Designing an antibody against a BON domain-containing protein

The target is a BON domain-containing protein from a Planctomycetales bacterium, and the sequence used may be just one domain of it. The binding site is mostly helical, bordered by loop and strand residues.

Target sequence: MTTKTIYPVSQNTSILLDNIHDALSQSPYLTRKLVHCEEMNGRVIVKGRVGTYFQKQMATEVLRNIDGVEQIENRLEVVWR

Starting antibody Fv: VH: QVQLVQSGAEVKKPGSSVKVSCKASGGSFGDEVISWVRQAPGQGLEWMGSILPSLGAANYAQKFQGRVTITADESTSTAYMELSSLRSEDTAVYYCARGPDIRADHWGQGTLVTVSS VL: DIQMTQSPSSVSASVGDRVTITCRASQGIGSELNWYQQKPGKAPKLLIYAASNLESGVPSRFSGSGSGTDFTLTISSLQPEDFATYYCQQFNGLTTFGQGTKVEIK

In silico complex, binder last:
Amino acid sequence: MTTKTIYPVSQNTSILLDNIHDALSQSPYLTRKLVHCEEMNGRVIVKGRVGTYFQKQMATEVLRNIDGVEQIENRLEVVWR
Amino acid sequence: QVQLVQSGAEVKKPGSSVKVSCKASGGSFGDEVISWVRQAPGQGLEWMGSILPSLGAANYAQKFQGRVTITADESTSTAYMELSSLRSEDTAVYYCARGPDIRADHWGQGTLVTVSS
Amino acid sequence: DIQMTQSPSSVSASVGDRVTITCRASQGIGSELNWYQQKPGKAPKLLIYAASNLESGVPSRFSGSGSGTDFTLTISSLQPEDFATYYCQQFNGLTTFGQGTKVEIK
Repeated sequence: MTTKTIYPVSQNTSILLDNIHDALSQSPYLTRKLVHCEEMNGRVIVKGRVGTYFQKQMATEVLRNIDGVEQIENRLEVVWR
Repeated sequence: QVQLVQSGAEVKKPGSSVKVSCKASGGSFGDEVISWVRQAPGQGLEWMGSILPSLGAANYAQKFQGRVTITADESTSTAYMELSSLRSEDTAVYYCARGPDIRADHWGQGTLVTVSS
Repeated sequence: DIQMTQSPSSVSASVGDRVTITCRASQGIGSELNWYQQKPGKAPKLLIYAASNLESGVPSRFSGSGSGTDFTLTISSLQPEDFATYYCQQFNGLTTFGQGTKVEIK
């Protein structure tokens, strides 16, 4: 009699990264900015351009509320008009 | 001229809430960041959160997440900070500060909140 | 959270002395750091923004330097009105302050 072995599905980093991008894209204060995230083992690096330091901080606020994000390195560049 | 005037001192019991107001005059209220910073007696400065009134978007220090709510009313040029589930260690002077982006170049006079049983 | 560690916790100095206060960040923060001065019973006052830019109306004896993790506030010739507590504040992530450095007259 064989027993069914159930392997847990590994957490896919592409799923976490998709959730990150969705959250950033849906933020009304970031919707017009081009941002790029890299994720590795819960460490997130965010890059791109925003218009204010407040917007840069809001990116961190959004990211820290996502399950699976453990460390954030915010490398967004603040670019004047 | 920019001026920030805060509500008066309050004495509160543990477990209650406090809402401090910060009325701005001068400048453009909606376009400048309002920050809330507290200072316990004999202690350093502690950032609680900030808001951009035109967007109603706020961010918070992790320590206060879930206990603090920062709001703004553009029609009265007034920002608010509400801290819930008060404890004795929340006794502090609470400041509002304002400036372009996150550069806080104008500060309110401070509001003493005392939490005692 | 990004932690800011100030050194020293206090300094005792004489009028005319050069005073140096440092802040160290727990991770790289570029130049995204402000310095504030606070006198007893008063609200903080912005001195330096973005590591090295002197705020309008602040005397030129104040200067800031550094980038990355290590930052310095320098008072080139201490004056009687400079006895205060000084705080660094990072804004690379969600804002945090250093614990403060008290400057006292010797």

Antibody residues are marked HC (heavy chain) or LC (light chain) and numbered sequentially along each chain; unmarked residues belong to the target. The site offers aromatic rings at Tyr29, Tyr53 and Phe54, a polar Gln57, and charges at Lys56, Glu61 and Arg64. All structures and mutation effects here are computed, not measured. Each candidate is made from the baseline, the best design so far, and compared with it.

Candidate 1. Problem: Does HC Asp101Arg/Ile102Phe gain or lose affinity compared with the starting design? Solution: It is predicted to lose a great deal. In the baseline's CDR-H3, HC Asp101 rests against Thr52 and Tyr53 and hydrogen-bonds to the backbone of Tyr53 and Phe54, while HC Ile102 leans on Tyr53. The variant cannot be placed reliably. Arginine probably cannot replace aspartate as a hydrogen-bond acceptor, though the bulkier phenylalanine may also contribute.

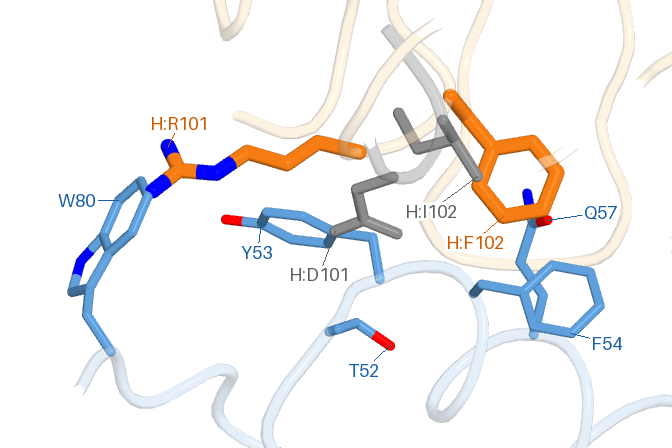
HC Asp101Arg/Ile102Phe is laid onto the earlier pose, with old side chains gray, new ones orange, and target Thr52, Tyr53 and Phe54 among the blue residues. These views use one predicted model apiece and draw its polar contacts as dashes; some don't hold up in repeat predictions, and the text doesn't count them.

Candidate 2. Problem: What is the verdict on HC Ile51Gly/LC Thr95Trp: tighter, looser or the same? Solution: Tighter, by prediction, and it becomes the baseline. HC position 51, in CDR-H2, only grazes Phe54 before and after. In CDR-L3, LC Thr95 hydrogen-bonds to Gln57, which the tryptophan merely brushes. Elsewhere, HC Trp47 now meets Gln57, HC Leu55 reaches Phe54, and HC Asn59 bonds to the Phe54 backbone, while hydrogen bonds from HC Gln62 to Arg64 and LC Gly93 to Gln57 disappear. The benefit seems indirect and cannot be assigned to either mutation alone.

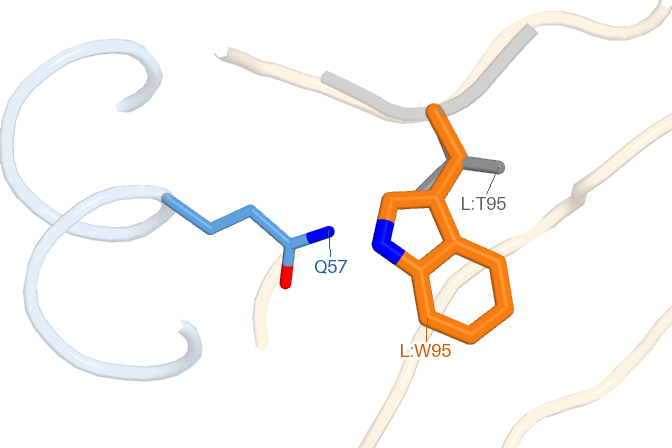
LC Thr95Trp is shown with target Gln57.

Candidate 3. Problem: Can LC Gln27Glu/Phe91Trp out-bind the baseline? Solution: No, it is predicted to fall far short. LC Gln27, in CDR-L1, hydrogen-bonds to the backbone of Ile72 in a target strand. Glutamate, which lacks the amide donor, makes no lasting contact. LC Trp91, in CDR-L3, lies against Tyr53 as phenylalanine does, but HC Trp47 loses Gln57, and HC Asn59 and HC Tyr60 lose contacts with Glu61. The larger ring may shift the whole fit.

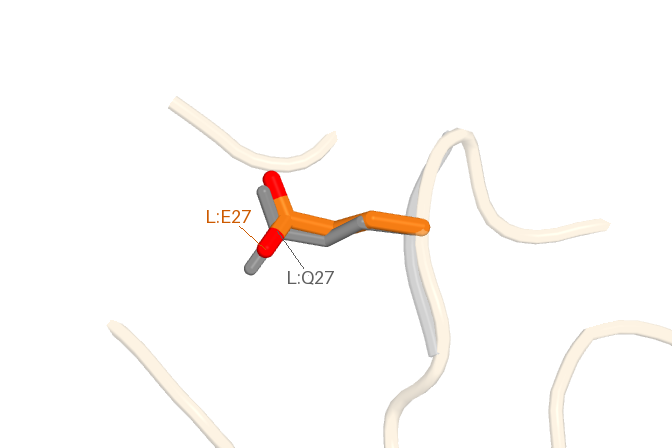
LC Gln27Glu is shown with the old binder laid onto the new pose and no target residue near enough to draw.

Candidate 4. Problem: Is HC Leu55Ile/LC Glu32Arg expected to keep, gain or lose binding? Solution: It is expected to lose binding heavily. LC Glu32, in CDR-L1, forms a salt bridge with Lys56. Arginine adds a hydrogen bond to Tyr53 but sets a positive charge beside that lysine, a plausible penalty. In CDR-H2, HC Ile55 keeps Tyr29 and Phe54 and reaches Met58, yet loses the backbone hydrogen bond to Tyr29, so either mutation could be costly.

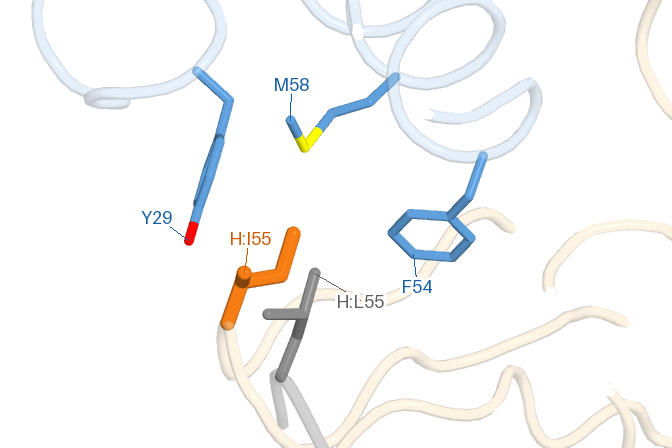
HC Leu55Ile is shown with target Tyr29, Phe54 and Met58.

Candidate 5. Problem: Should I worry that LC Gln27Lys/Phe91Ser might wreck binding? Solution: Yes, binding is predicted to worsen sharply. No dependable pose emerges, so the new contacts are unknown. Serine is probably too small to cover Tyr53 as LC Phe91 does, and lysine may not reproduce the bond from LC Gln27 to the Ile72 backbone.

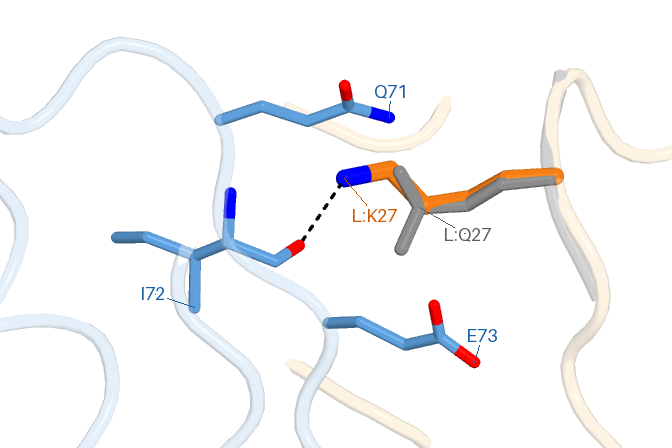
LC Gln27Lys is shown with target Gln71, Ile72 and Glu73.

Candidate 6. Problem: Is HC Gly51Ile/Asp101Arg predicted to improve on the baseline? Solution: No, it is a large predicted step backward. The restored HC Ile51 skims Phe54, as glycine does. HC Arg101 only brushes Tyr53 and Trp80, giving up aspartate's hydrogen bonds to the Tyr53 and Phe54 backbone. A carboxylate suits the exposed backbone NH groups at the start of a helix, so its removal is the likelier cause, although the reversion may also matter.

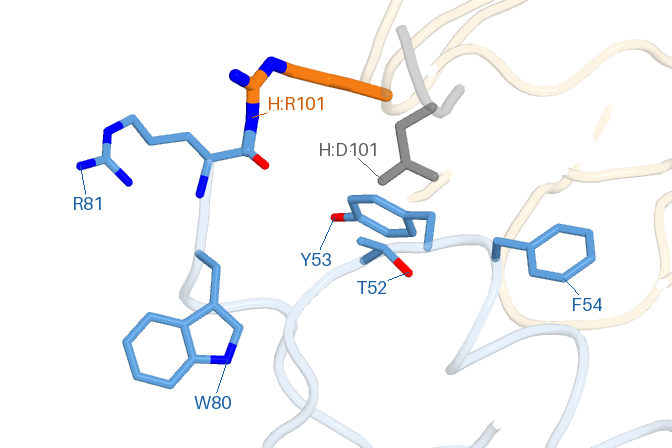
HC Asp101Arg is shown with target Thr52, Tyr53, Phe54, Trp80 and Arg81.

Candidate 7. Problem: Does HC Leu52Trp/LC Phe91Ile gain or lose affinity? Solution: It loses much of its predicted affinity. In the baseline, HC Leu52 of CDR-H2 sits against Phe54, and LC Phe91 against Tyr53. The variant has no trustworthy pose. Both replacements are hydrophobic, which suggests that shape matters too: tryptophan may crowd Phe54, and isoleucine offers Tyr53 no flat ring.

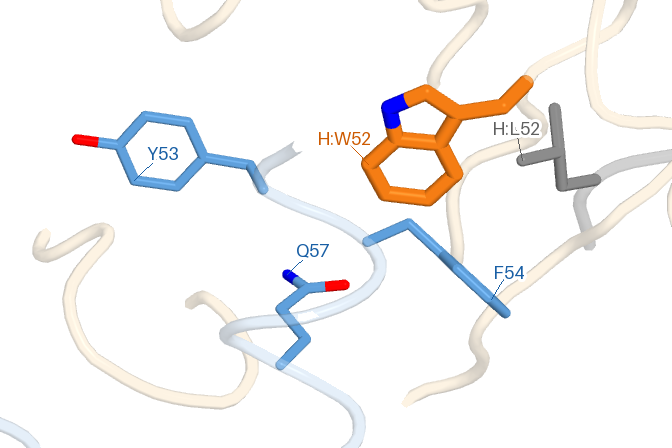
HC Leu52Trp is shown with target Tyr53, Phe54 and Gln57.

Candidate 8. Problem: Is binding tighter, looser or the same with HC Ile102Thr/LC Gln27Arg? Solution: Looser, as modelled. HC Thr102 still meets Tyr53, though with less nonpolar surface than isoleucine. LC Arg27 trades the Ile72 backbone bond for glancing contact with Ile72, Glu73 and Asn74. LC Gly93 regains its bond to Gln57, but HC Asn59 loses its own, and HC Trp47 no longer rests there. Either mutation could account for the decline.

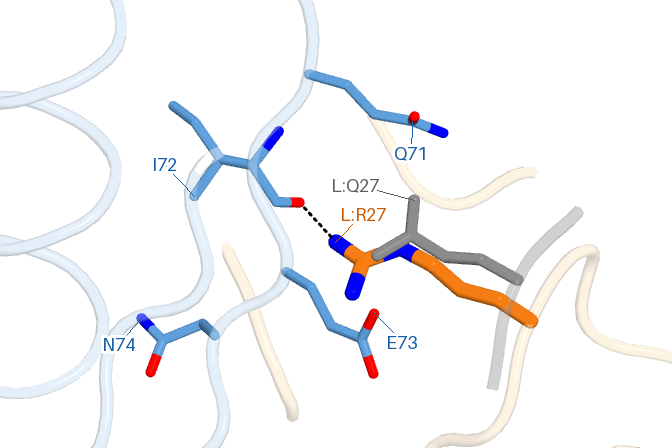
LC Gln27Arg is shown with target Gln71, Ile72, Glu73 and Asn74.

Candidate 9. Problem: Can HC Leu52Arg/LC Tyr49Met out-bind the baseline? Solution: Yes, it is predicted to, and both mutations join the baseline. HC Arg52 lies against Phe54 as leucine does. Its long stem and charged tip can both suit an aromatic ring, so a cation–π interaction is possible. LC position 49, in the framework, makes no persistent target contact with either side chain. The contacts are essentially unchanged and do not explain the gain or show which mutation supplies it.

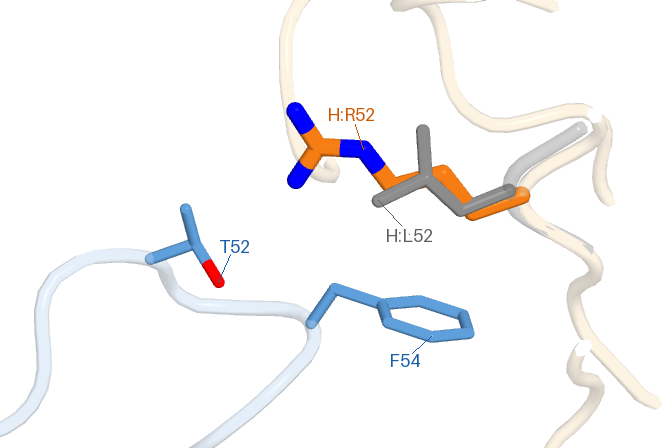
HC Leu52Arg is shown with target Thr52 and Phe54.

Candidate 10. Problem: Is HC Arg52His/LC Gly93Arg likely to keep, gain or lose binding? Solution: A large loss is expected. Histidine preserves the contact with Phe54. LC Gly93, in CDR-L3, sits lightly against Lys56, Gln57, Thr60 and Asn74, whereas arginine there presses against the like-charged Arg64. Hydrogen bonds from HC Asn59 to Gln57 and HC Tyr60 to Glu61 vanish, while new LC backbone bonds to Gln57 appear. Repulsion and added bulk are plausible causes, though histidine may share the blame.

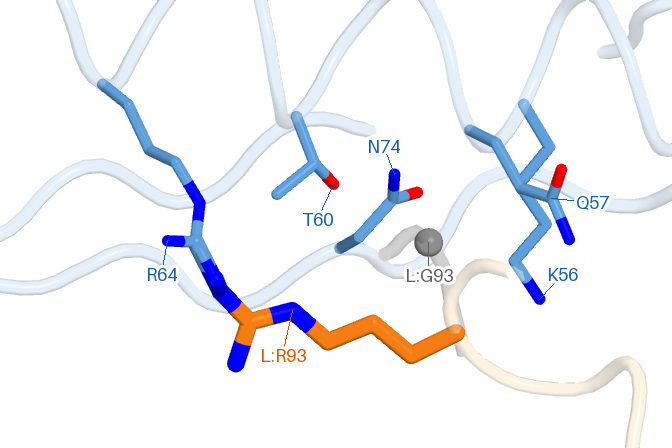
LC Gly93Arg is shown with target Lys56, Gln57, Thr60, Arg64 and Asn74.

Candidate 11. Problem: Should I worry about LC Gly93Tyr/Trp95Tyr? Solution: Yes, predicted binding is far worse. Both original residues touch the target only lightly, near Gln57, and the variant finds no reliable placement. Tyrosine may not fit where glycine lies close to the helix, but the effect of replacing LC Trp95 cannot be separated out.

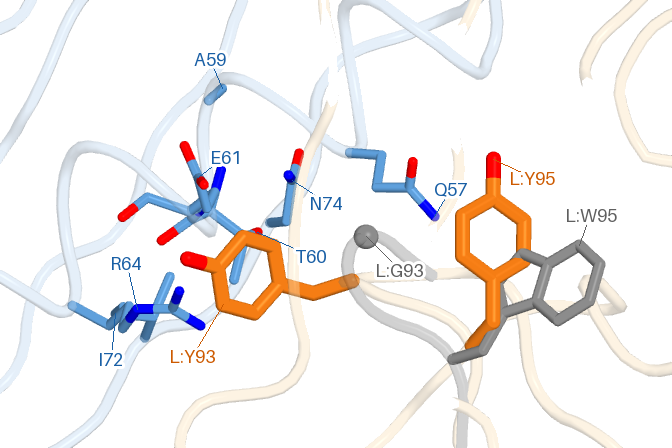
LC Gly93Tyr/Trp95Tyr is laid onto the earlier pose, with target residues including Gln57, Thr60, Glu61 and Arg64.

Candidate 12. Problem: Would HC Ala58Leu/LC Gln27Tyr be an improvement? Solution: No, the prediction is a long step backward. HC position 58, in CDR-H2, stays at the fringe of Phe54 and Glu61. LC Tyr27 keeps the Ile72 backbone bond and leans on Glu73, but lacks the hydrogen bond that glutamine makes to Gln71 in this baseline. HC Asn59 loses its bond to Phe54 and HC Tyr60 its bond to Glu61, perhaps because the adjacent leucine disturbs them.

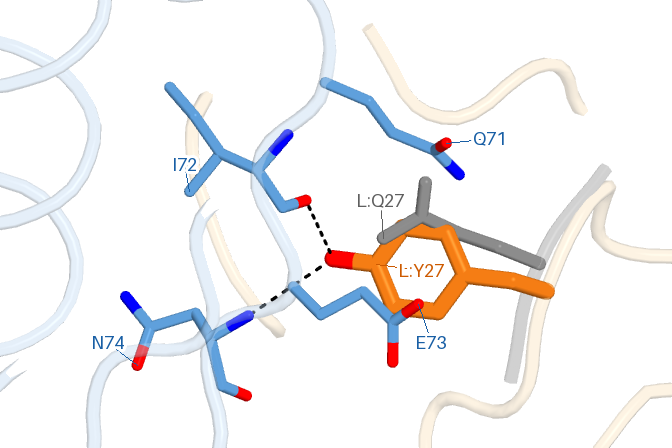
LC Gln27Tyr is shown with target Gln71, Ile72, Glu73 and Asn74.

Candidate 13. Problem: Does HC Ser50Gly/Gly51Ala gain or lose affinity? Solution: Neither; predicted affinity is about the same, and the baseline stays. These CDR-H2 positions graze Phe54 before and after, and only the faint contact of HC Ser50 with Gln57 goes. Exchanges among small residues seem tolerable here, probably because they contribute little direct contact.

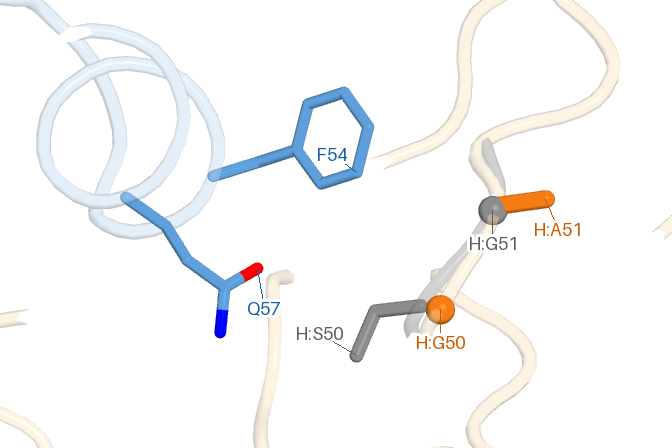
HC Ser50Gly/Gly51Ala is shown with target Phe54 and Gln57.

Candidate 14. Problem: What is the verdict on HC Asn59Leu/LC Leu94Gln? Solution: Much looser, by prediction. HC Asn59, in CDR-H2, hydrogen-bonds to Gln57 and the Phe54 backbone; leucine covers similar surface, but its side chain cannot make those bonds. In CDR-L3, LC Leu94 lies across Thr60, Glu61 and Arg64, and glutamine exchanges that packing for a hydrogen bond to Glu61. Each position may be losing the chemistry that suits it, polar in one case and nonpolar in the other.

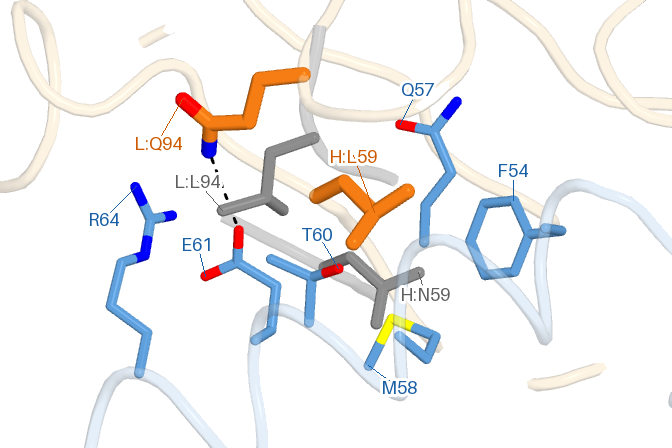
HC Asn59Leu/LC Leu94Gln is shown with target Phe54, Gln57, Met58, Thr60, Glu61 and Arg64.

Candidate 15. Problem: Can HC Asp101Gln/LC Gly93Ser out-bind the baseline? Solution: No, its computed binding falls far short. Without a credible pose, the explanation is tentative. Glutamine is longer than aspartate and uncharged, so it may engage the Tyr53 and Phe54 backbone poorly. Even serine may take up too much room, or restrict the loop, at LC position 93.

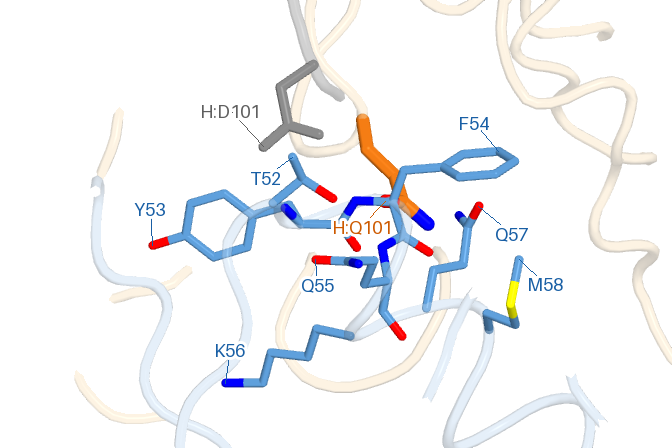
HC Asp101Gln is laid onto the earlier pose, with target residues Thr52 through Met58.

Candidate 16. Problem: Is HC Leu55Met/LC Asn92Gln expected to keep, gain or lose binding? Solution: It is expected to lose a great deal. Like isoleucine earlier, HC Met55 reaches Met58 but gives up the backbone bond to Tyr29. In CDR-L3, LC Asn92 hydrogen-bonds to the Asn74 backbone; the longer glutamine loses this and bonds through its own backbone to Lys56. HC Trp47 and HC Asn59 also lose interactions with Gln57. These conservative changes together seem to upset a precise geometry, despite new LC contacts with Tyr53 and Gln57.

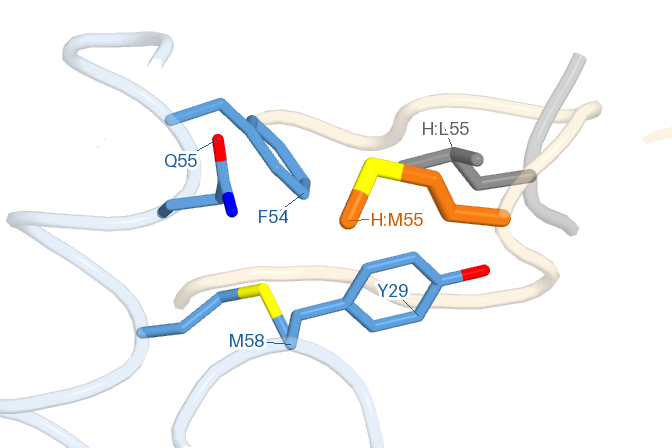
HC Leu55Met is shown with target Tyr29, Phe54, Gln55 and Met58.

The best design is candidate 9, which carries HC Ile51Gly/Leu52Arg and LC Tyr49Met/Thr95Trp. It is predicted to bind far better than the start, and its interface is modelled with confidence.

Final sequence: VH: QVQLVQSGAEVKKPGSSVKVSCKASGGSFGDEVISWVRQAPGQGLEWMGSGRPSLGAANYAQKFQGRVTITADESTSTAYMELSSLRSEDTAVYYCARGPDIRADHWGQGTLVTVSS VL: DIQMTQSPSSVSASVGDRVTITCRASQGIGSELNWYQQKPGKAPKLLIMAASNLESGVPSRFSGSGSGTDFTLTISSLQPEDFATYYCQQFNGLWTFGQGTKVEIK

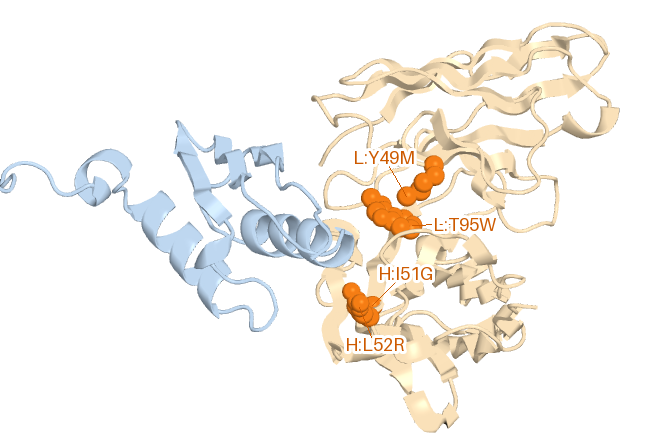
The final complex shows the target in pale blue and the binder in pale orange, with side chains that differ from the start as orange spheres.

What does this target want from a binder? Because the mutations come in pairs, preferences at single positions are inferences. The predictions favor enclosing its aromatic rings: HC Ile102 and an aromatic LC Phe91 against Tyr53, HC Val33 and HC Arg52 against Phe54, and HC Leu55 and HC Ala57 spanning Phe54 and Tyr29. They favor short polar side chains where the target's backbone is available, namely HC Asp101, HC Asn59 and LC Asn92, along with the amide of LC Gln27 at the strand. An acidic LC Glu32 suits Lys56, and a nonpolar LC Leu94 suits the helix surface.

The favored designs also pair a small residue at HC position 51 with LC Trp95, and keep framework contacts from HC Trp47 to Gln57 and from HC Tyr60 to Glu61 and Arg64. The predictions argue against positive charges beside Lys56 or Arg64, adding a side chain at LC Gly93, reshaping LC Phe91, and trading well-placed hydrogen bonds for extra hydrophobic contact.